User: The target is a NinX family phage protein from Pantoea.

Target sequence: MNKEGVMRNIAVKTDELTGAALDWAVADAIGLPKPKQVDGDGVWHRWYQPVLSNGEPWGSEECFHPSTDWSQCGPLINRFKVMVDHDFEDYSTPKEPCYAESNYYWAIGETELIAICRTIVKRHFGESVNVPAELVETA

Starting minibinder sequence: SIERIIKRVARALKRLLSLIFDPDLPPSESVPIVGLTIGELAGMFSAVTDPTEREIVEAALRFARALREYFRARVEAERR

The two are predicted to dock like this:
Amino acid sequence: MNKEGVMRNIAVKTDELTGAALDWAVADAIGLPKPKQVDGDGVWHRWYQPVLSNGEPWGSEECFHPSTDWSQCGPLINRFKVMVDHDFEDYSTPKEPCYAESNYYWAIGETELIAICRTIVKRHFGESVNVPAELVETA
Amino acid sequence: SIERIIKRVARALKRLLSLIFDPDLPPSESVPIVGLTIGELAGMFSAVTDPTEREIVEAALRFARALREYFRARVEAERR
């Protein structure tokens, strides 16, 4: 989709992804439908629809933000067999103490959710991923 | 702290050991994965100044580099 307010992608290091850009990249990695539109507040409304056991979707569009919502991130742990760990606490507290690992790829983050989401993106797309520029420039 | 370095090194080594024993992972996929761990350990080595911590990281780095050469040799052998 290309409108007057041209939505362009830029490459971002996976280990630097946060917020809406990270959420977008996770949705892309797991195959969720692309959002219809980003409005003036820069929030991406991603369709998250659980699949019934018979393969049919149910529910309605929901904002997909697994990097800040345990209820959305939690199921991804089991799906991708993510191992979560933390740096040993010491007197020089690290800014990104959380660690996650899946399929031999790993990432760190300020929170477990960020580390898990970055790991999922990295195992699918590697060290760099294309995300809509407005999701990065507003951060 | 030395405890933080030991934990980070142990985590990296555990990942490498799991990779060695994975029967479903072809050597060609193992090479770049070990490369990521080499980069991690090399960055740690360049940042750490304590002699004991440096020795610990250096030993792990030497192991990771040897493992990458092992998988590279396996890739070449499988092409035959």
């Amino acid at each position: 989709m290309n409108k007057e307010g041209v939505m362009r992608n830029i490459a971002v290091k996976t280990d630097e992804l946060t917020g809406a850009a990270l959420d977008w990249a996770v949705a892309d990695a797991i195959g969720l439908p692309k959002p219809k539109q980003v409005d003036g507040d820069g929030v991406w409304h991603r369709w998250y629809q659980p699949v019934l056991s018979n393969g049919e979707p149910w529910g309605s569009e929901e904002c997909f933000h697994p990097s800040t919502d345990w209820s959305q991130c939690g199921p991804l742990i089991n799906r991708f067999k993510v191992m979560v760990d933390h740096d040993f606490e010491d007197y020089s507290t690290p800014k990104e103490p959380c660690y996650a690992e899946s399929n031999y790829y790993w990432a760190i983050g300020e929170t477990e959710l960020i580390a898990i989401c970055r790991t999922i993106v990295k195992r699918h797309f590697g060290e760099s991923v294309n995300v809509p520029a407005e999701l990065v420039e507003t951060a | 702290s030395i405890e933080r370095i030991i934990k980070r090194v142990a985590r990296a080594l555990k990942r490498l050991l799991s990779l060695i024993f994975d029967p479903d992972l072809p050597p060609s996929e193992s090479v770049p994965i070990v490369g990521l761990t080499i980069g991690e350990l090399a960055g740690m080595f360049s940042a750490v100044t304590d002699p004991t911590e440096r020795e610990i990281v250096e030993a792990a780095l030497r192991f990771a580099r040897a493992l990458r050469e092992y998988f590279r040799a396996r890739v070449e052998a499988e092409r035959r």

All structures and binding effects here are computed predictions, not measurements.

Does binding get worse or better with the binder edits Glu3Arg+Arg11Lys+Leu19Gln?

Advisor: Far worse, the prediction says. In the binder's first helix, Glu3 rests on target Phe88, Leu19 lies against target Tyr104, and Arg11 forms salt bridges with target Asp85 and Asp87 while touching Tyr99. The variant cannot be placed reliably. Lysine may bridge the aspartates less well, and glutamine is more polar than leucine, but no edit can be blamed individually.

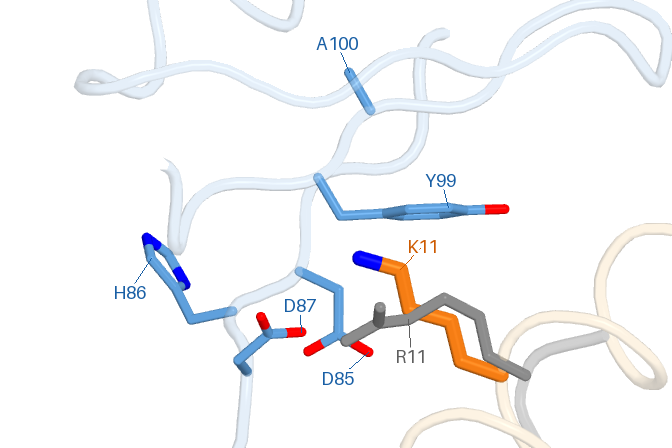
Arg11Lys laid onto the earlier pose, with the old side chain gray, the new one orange and target residues, including Asp85, Asp87 and Tyr99, blue. Here and below, any dashes link polar atoms that lie close in one sampled model; the description keeps to bonds found in a majority of the models.

User: Is Arg11Met something I'd regret ordering, binding-wise?

Advisor: Probably; predicted binding gets far worse, and no dependable bound structure emerges. Methionine is long but uncharged, so it cannot replace the salt bridges to target Asp85 and Asp87. This lone edit suggests that the acidic patch needs a positive partner. The starting design remains the running best.

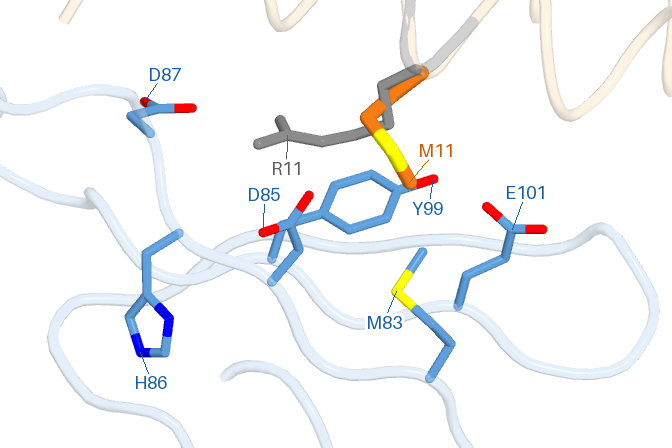
Arg11Met laid onto the earlier pose, near target Asp85, Asp87 and Tyr99.

User: Pick the word for binding with Leu19Glu+Glu40Lys: stronger or weaker?

Advisor: Much weaker, as modelled. Binder Leu19 sits against target Tyr104, and binder Glu40, in the second helix, against target Trp106. The variant's placement is uncertain. Putting a charge beside the tyrosine could be costly, as could reversing the one beside the tryptophan. Neither edit is kept.

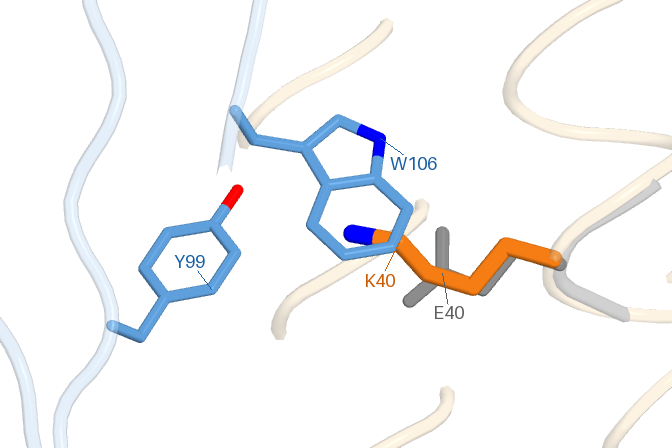
Glu40Lys laid onto the earlier pose, near target Tyr99 and Trp106.

User: Say what Glu3Arg+Met44Leu does to the interaction.

Advisor: It tightens the predicted interaction, and this becomes the running best. Binder Arg3 gives up the glutamate's contact with target Phe88, and binder Lys7 leaves that ring too. Position 44, in the binder's second helix, has no lasting target contact before or after. The contacts don't explain the gain.

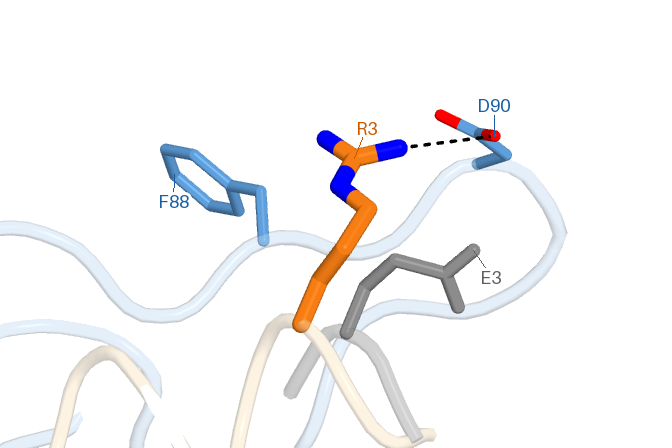
Glu3Arg with target Phe88 and Asp90.

User: Can you tell me whether adding Leu67Ser improves or worsens binding?

Advisor: It improves predicted binding and joins the running best. Neither residue at this spot in the binder's third helix engages the target. Elsewhere, binder Arg4 stops leaning on target Glu89, and binder Arg15 loses its packing against target Glu101 while keeping their salt bridge. None of that accounts for the improvement.

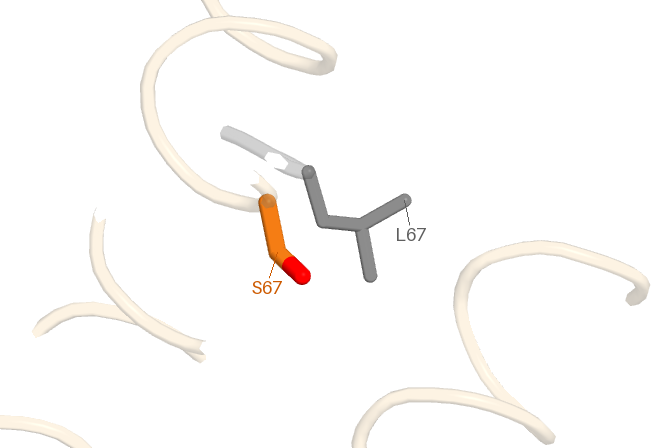
Leu67Ser, with no target residue close enough to draw.

User: Say whether Arg15Ile+Ser18Ile+Glu40Pro raises binding.

Advisor: It doesn't; it lowers computed binding sharply, so the edits are dropped. In the binder's first helix, Ile15 still touches target Tyr104 and Trp106 but lacks arginine's hydrogen bond to Tyr99 and salt bridge to Glu101, which now pairs with binder Lys14. Binder Ile18 and Pro40 stay against target Tyr104 and Trp106 respectively, while binder Leu36 loses that tryptophan. The missing polar bonds may be responsible, or proline may distort the second helix.

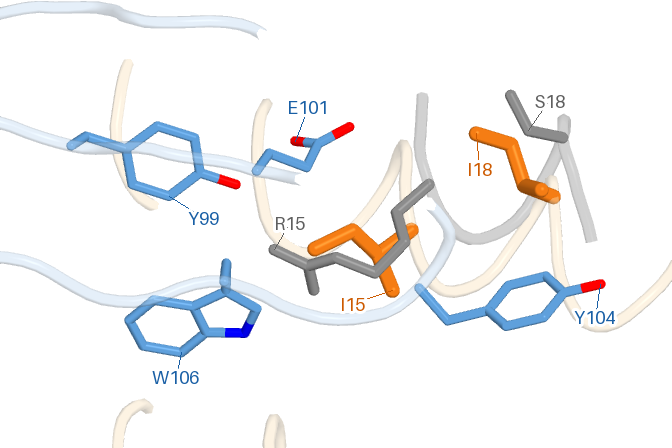
Arg15Ile+Ser18Ile with target Tyr99, Glu101, Tyr104 and Trp106.

User: Does binding get worse or better with Arg8Lys+Arg15Phe+Asp22Met?

Advisor: Far worse, by prediction, with no reliable docking. In the running best, Arg8 grazes target Asp87, and the binder's loop residue Asp22 hydrogen-bonds to target Tyr104. Methionine is a poor substitute in that bond, and phenylalanine cannot supply arginine's polar links to target Tyr99 and Glu101. Either loss could matter, and nothing carries forward.

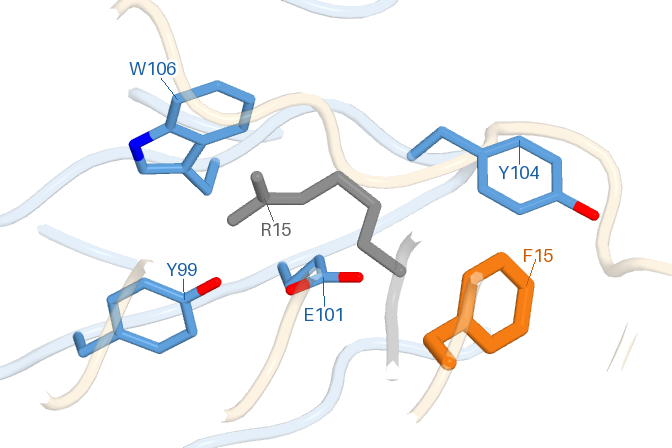
Arg15Phe laid onto the earlier pose, near target Tyr99, Glu101, Tyr104 and Trp106.

User: Would I regret ordering Val75Ala?

Advisor: Probably; binding is expected to get far worse, so valine stays. Neither side chain at this position in the binder's third helix holds a target contact. The only change is added packing of binder Arg15 against target Glu101, which leaves the drop unexplained.

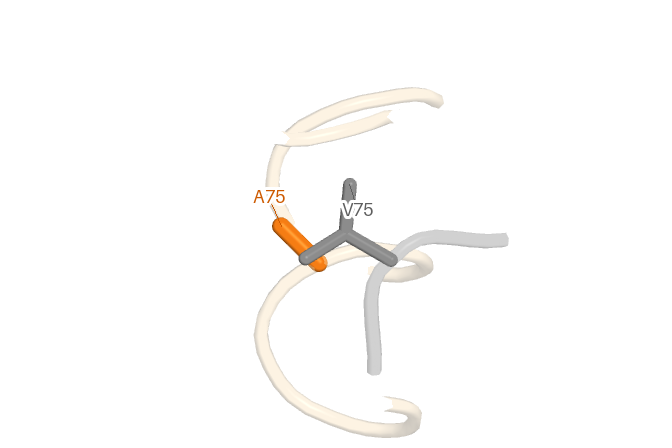
Val75Ala, with no target residue close enough to draw.

User: Is binding stronger or weaker with Arg80Gln?

Advisor: Much weaker in the prediction, so the running best stands. Arg80, the binder's last residue, has no stable contact with the target, yet the variant cannot be placed with any certainty. The contacts offer no reason.

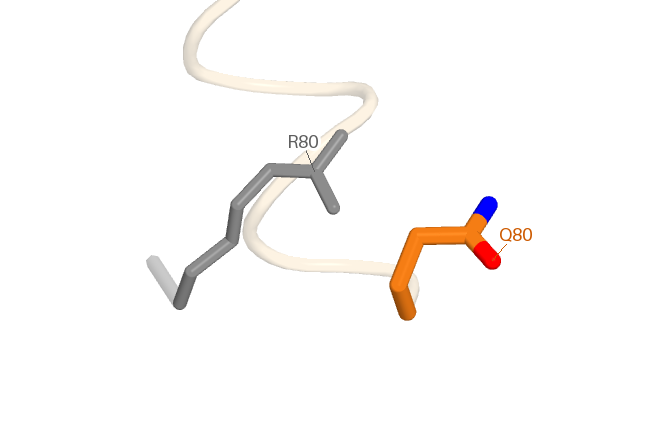
Arg80Gln laid onto the earlier pose, with no target residue close enough to draw.

User: What does Pro32His+Ala42Ser+Arg80Gln do to the interaction?

Advisor: It tightens the modelled interaction, and all three edits enter the running best. In the binder's second helix, His32 brushes target Tyr105 and Glu127, where proline has no lasting contact, and binder Glu29 gains a hydrogen bond to that tyrosine. Binder positions 42 and 80 remain out of contact. Removing proline may let the helix settle differently, but this step doesn't isolate that. Arg80Gln, harmful alone, is tolerated in this company.

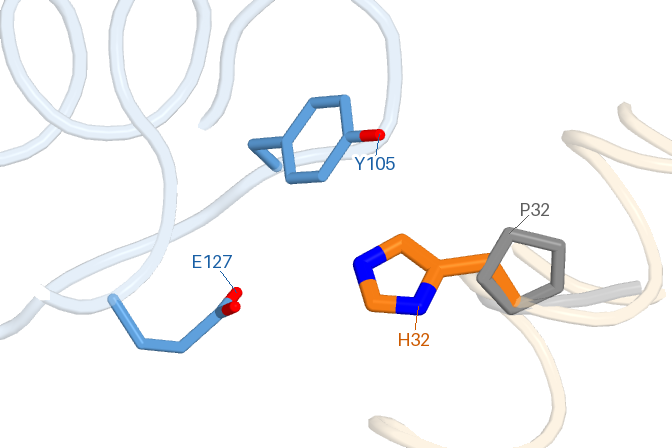
Pro32His with target Tyr105 and Glu127.

User: Does Arg4Lys+Arg15Lys+Glu40Ile improve or worsen binding?

Advisor: It worsens predicted binding greatly, leaving no trustworthy complex, and is set aside. In the running best, Arg4 forms a salt bridge with target Asp90, Arg15 with target Glu101, and Glu40 hydrogen-bonds to target Trp106. Lysine keeps the charge but lacks arginine's flat, hydrogen-bonding tip, while isoleucine's side chain cannot hydrogen-bond at all. Any of these could contribute.

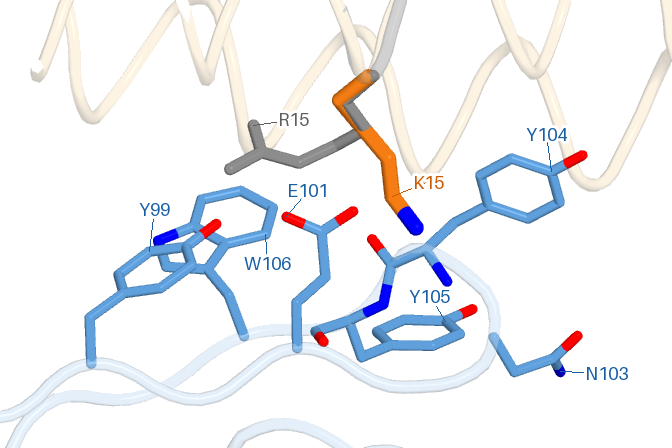
Arg15Lys laid onto the earlier pose, near target Tyr99, Glu101, Tyr104 and Trp106.

User: Say whether Arg15Tyr raises binding.

Advisor: It doesn't; predicted binding falls steeply, and the bound arrangement becomes uncertain. Binder Arg15 bonds with target Tyr99 and Glu101 while lying against Tyr104 and Trp106. Tyrosine offers a ring and a hydroxyl but no charge. The site seems to want arginine's combination of reach, charge and flat surface, which also fits the variants carrying isoleucine, phenylalanine or lysine there. Arginine stays.

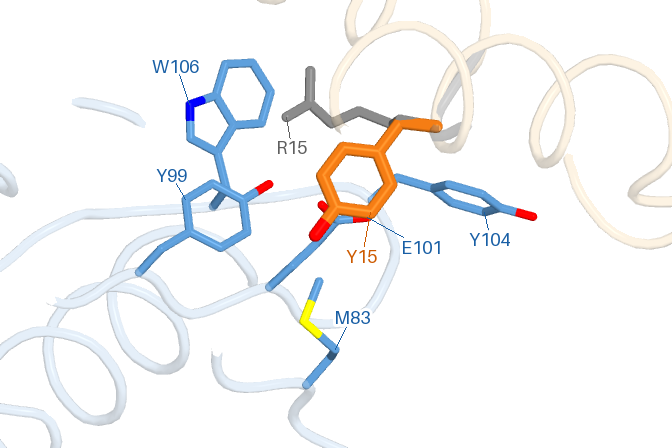
Arg15Tyr laid onto the earlier pose, near target Tyr99, Glu101, Tyr104 and Trp106.

User: Does binding get worse or better with Arg3Lys+Leu19Tyr?

Advisor: Far worse, as computed, with no convincing placement, so neither is kept. Binder Arg3 only skims target Glu89, whereas binder Leu19 nestles against target Tyr104. A bulkier tyrosine may crowd that ring. The glutamine and glutamate variants also suggest that leucine suits this spot, though each replacement comes with other edits.

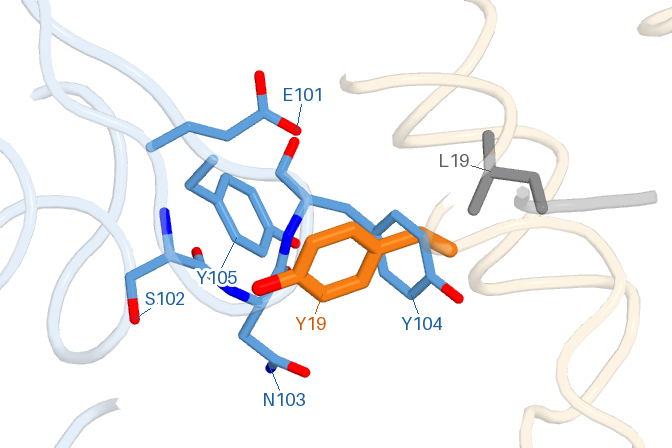
Leu19Tyr laid onto the earlier pose, near target Glu101, Tyr104 and Tyr105.

User: Is Ser18Arg+Leu36Val something I'd regret ordering?

Advisor: Probably; modelled binding gets far worse, and the pair is dropped. Binder Arg18 keeps serine's contacts with target Tyr104 and adds a salt bridge to target Glu101, while binder Ser1 and Arg4 pick up target Glu89. However, binder Leu36 fits against target Tyr105, Trp106 and Glu127, and the shorter valine scarcely reaches the latter two. Binder Arg8 also loses its salt bridge to target Asp87. These losses may outweigh the new contacts.

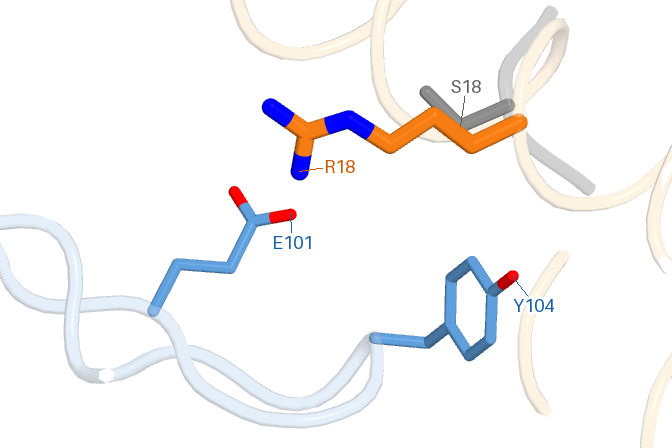
Ser18Arg with target Glu101 and Tyr104.

User: Stronger or weaker with Ser18Gly?

Advisor: Neither; predicted binding is about equal, and serine stays. Glycine loses the packing against target Tyr104 but keeps the backbone hydrogen bond to it, suggesting that the serine side chain contributes little.

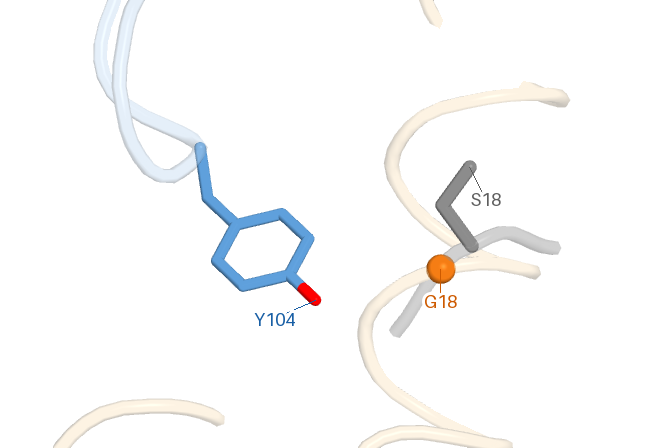
Ser18Gly with target Tyr104.

User: Say what Gly35Ser does to the interaction.

Advisor: Nothing notable; the predicted interaction holds. This position in the binder's second helix has no persistent target contact either way. Binder Arg4 gains packing and a salt bridge with target Glu89, to no evident benefit, and the edit isn't adopted.

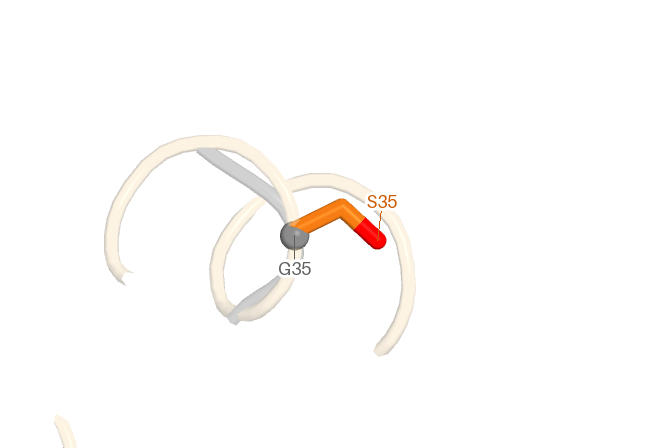
Gly35Ser, with no target residue close enough to draw.

User: Does Arg8Lys+Leu25Ile+Val31Ala improve or worsen binding?

Advisor: Neither; it looks neutral in the prediction, so the running best is unchanged. Binder Arg8's salt bridge to target Asp87 fades to a glancing contact with lysine, so it appears dispensable. In the binder's loop, Ile25 covers target Tyr104 as leucine does, and binder position 31 stays out of contact.

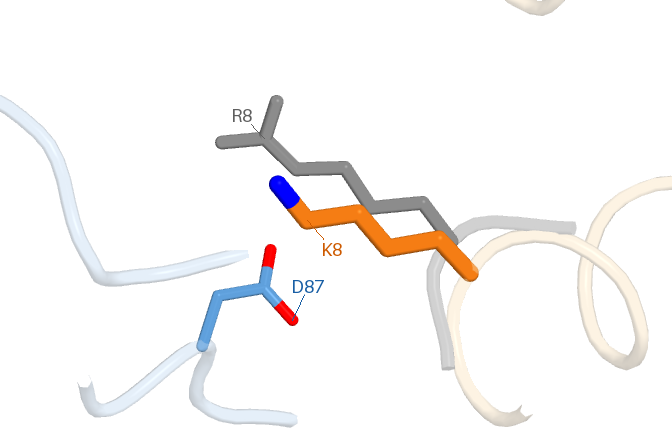
Arg8Lys with target Asp87.

User: Which design is best overall?

Advisor: The one carrying Glu3Arg+Pro32His+Ala42Ser+Met44Leu+Leu67Ser+Arg80Gln. It is predicted to bind far better than the start, with a confidently modelled interface.

Its sequence: SIRRIIKRVARALKRLLSLIFDPDLPPSESVHIVGLTIGELSGLFSAVTDPTEREIVEAALRFARASREYFRARVEAERQ

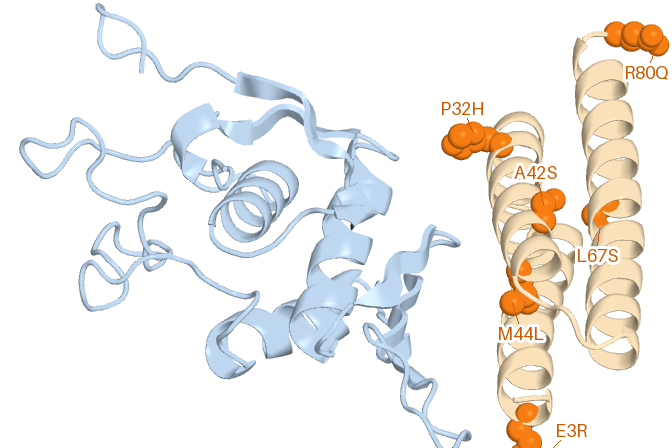
The whole final complex, with the target pale blue, the binder pale orange and side chains that differ from the start as orange spheres.

User: What does this target want from a binder?

Advisor: The predictions favor positive side chains along the binder's first helix, facing the target's acidic residues. Single edits give the clearest support to binder Arg11, at target Asp85 and Asp87, and binder Arg15, at target Glu101 and the neighboring rings. Binder Arg4 and Lys7 add salt bridges to target Asp90 and Asp85 respectively.

They also favor aliphatic cover for target Tyr104, Tyr105 and Trp106, supplied by binder Leu19, Leu25, Ile33 and Leu36 and edged with hydrogen bonds from binder Asp22, Glu29 and Glu40. Support here comes from contacts and combined edits, so it is less direct. The binder tolerates lysine at 8, glycine at 18, isoleucine at 25 and serine at 35.

The predictions argue against replacing binder Arg11 or Arg15 and, more tentatively, against a polar or bulky residue at 19, a shorter one at 36, or losing glutamate at 40. Extra salt bridges don't guarantee a gain, and positions away from the interface shouldn't be assumed safe to change.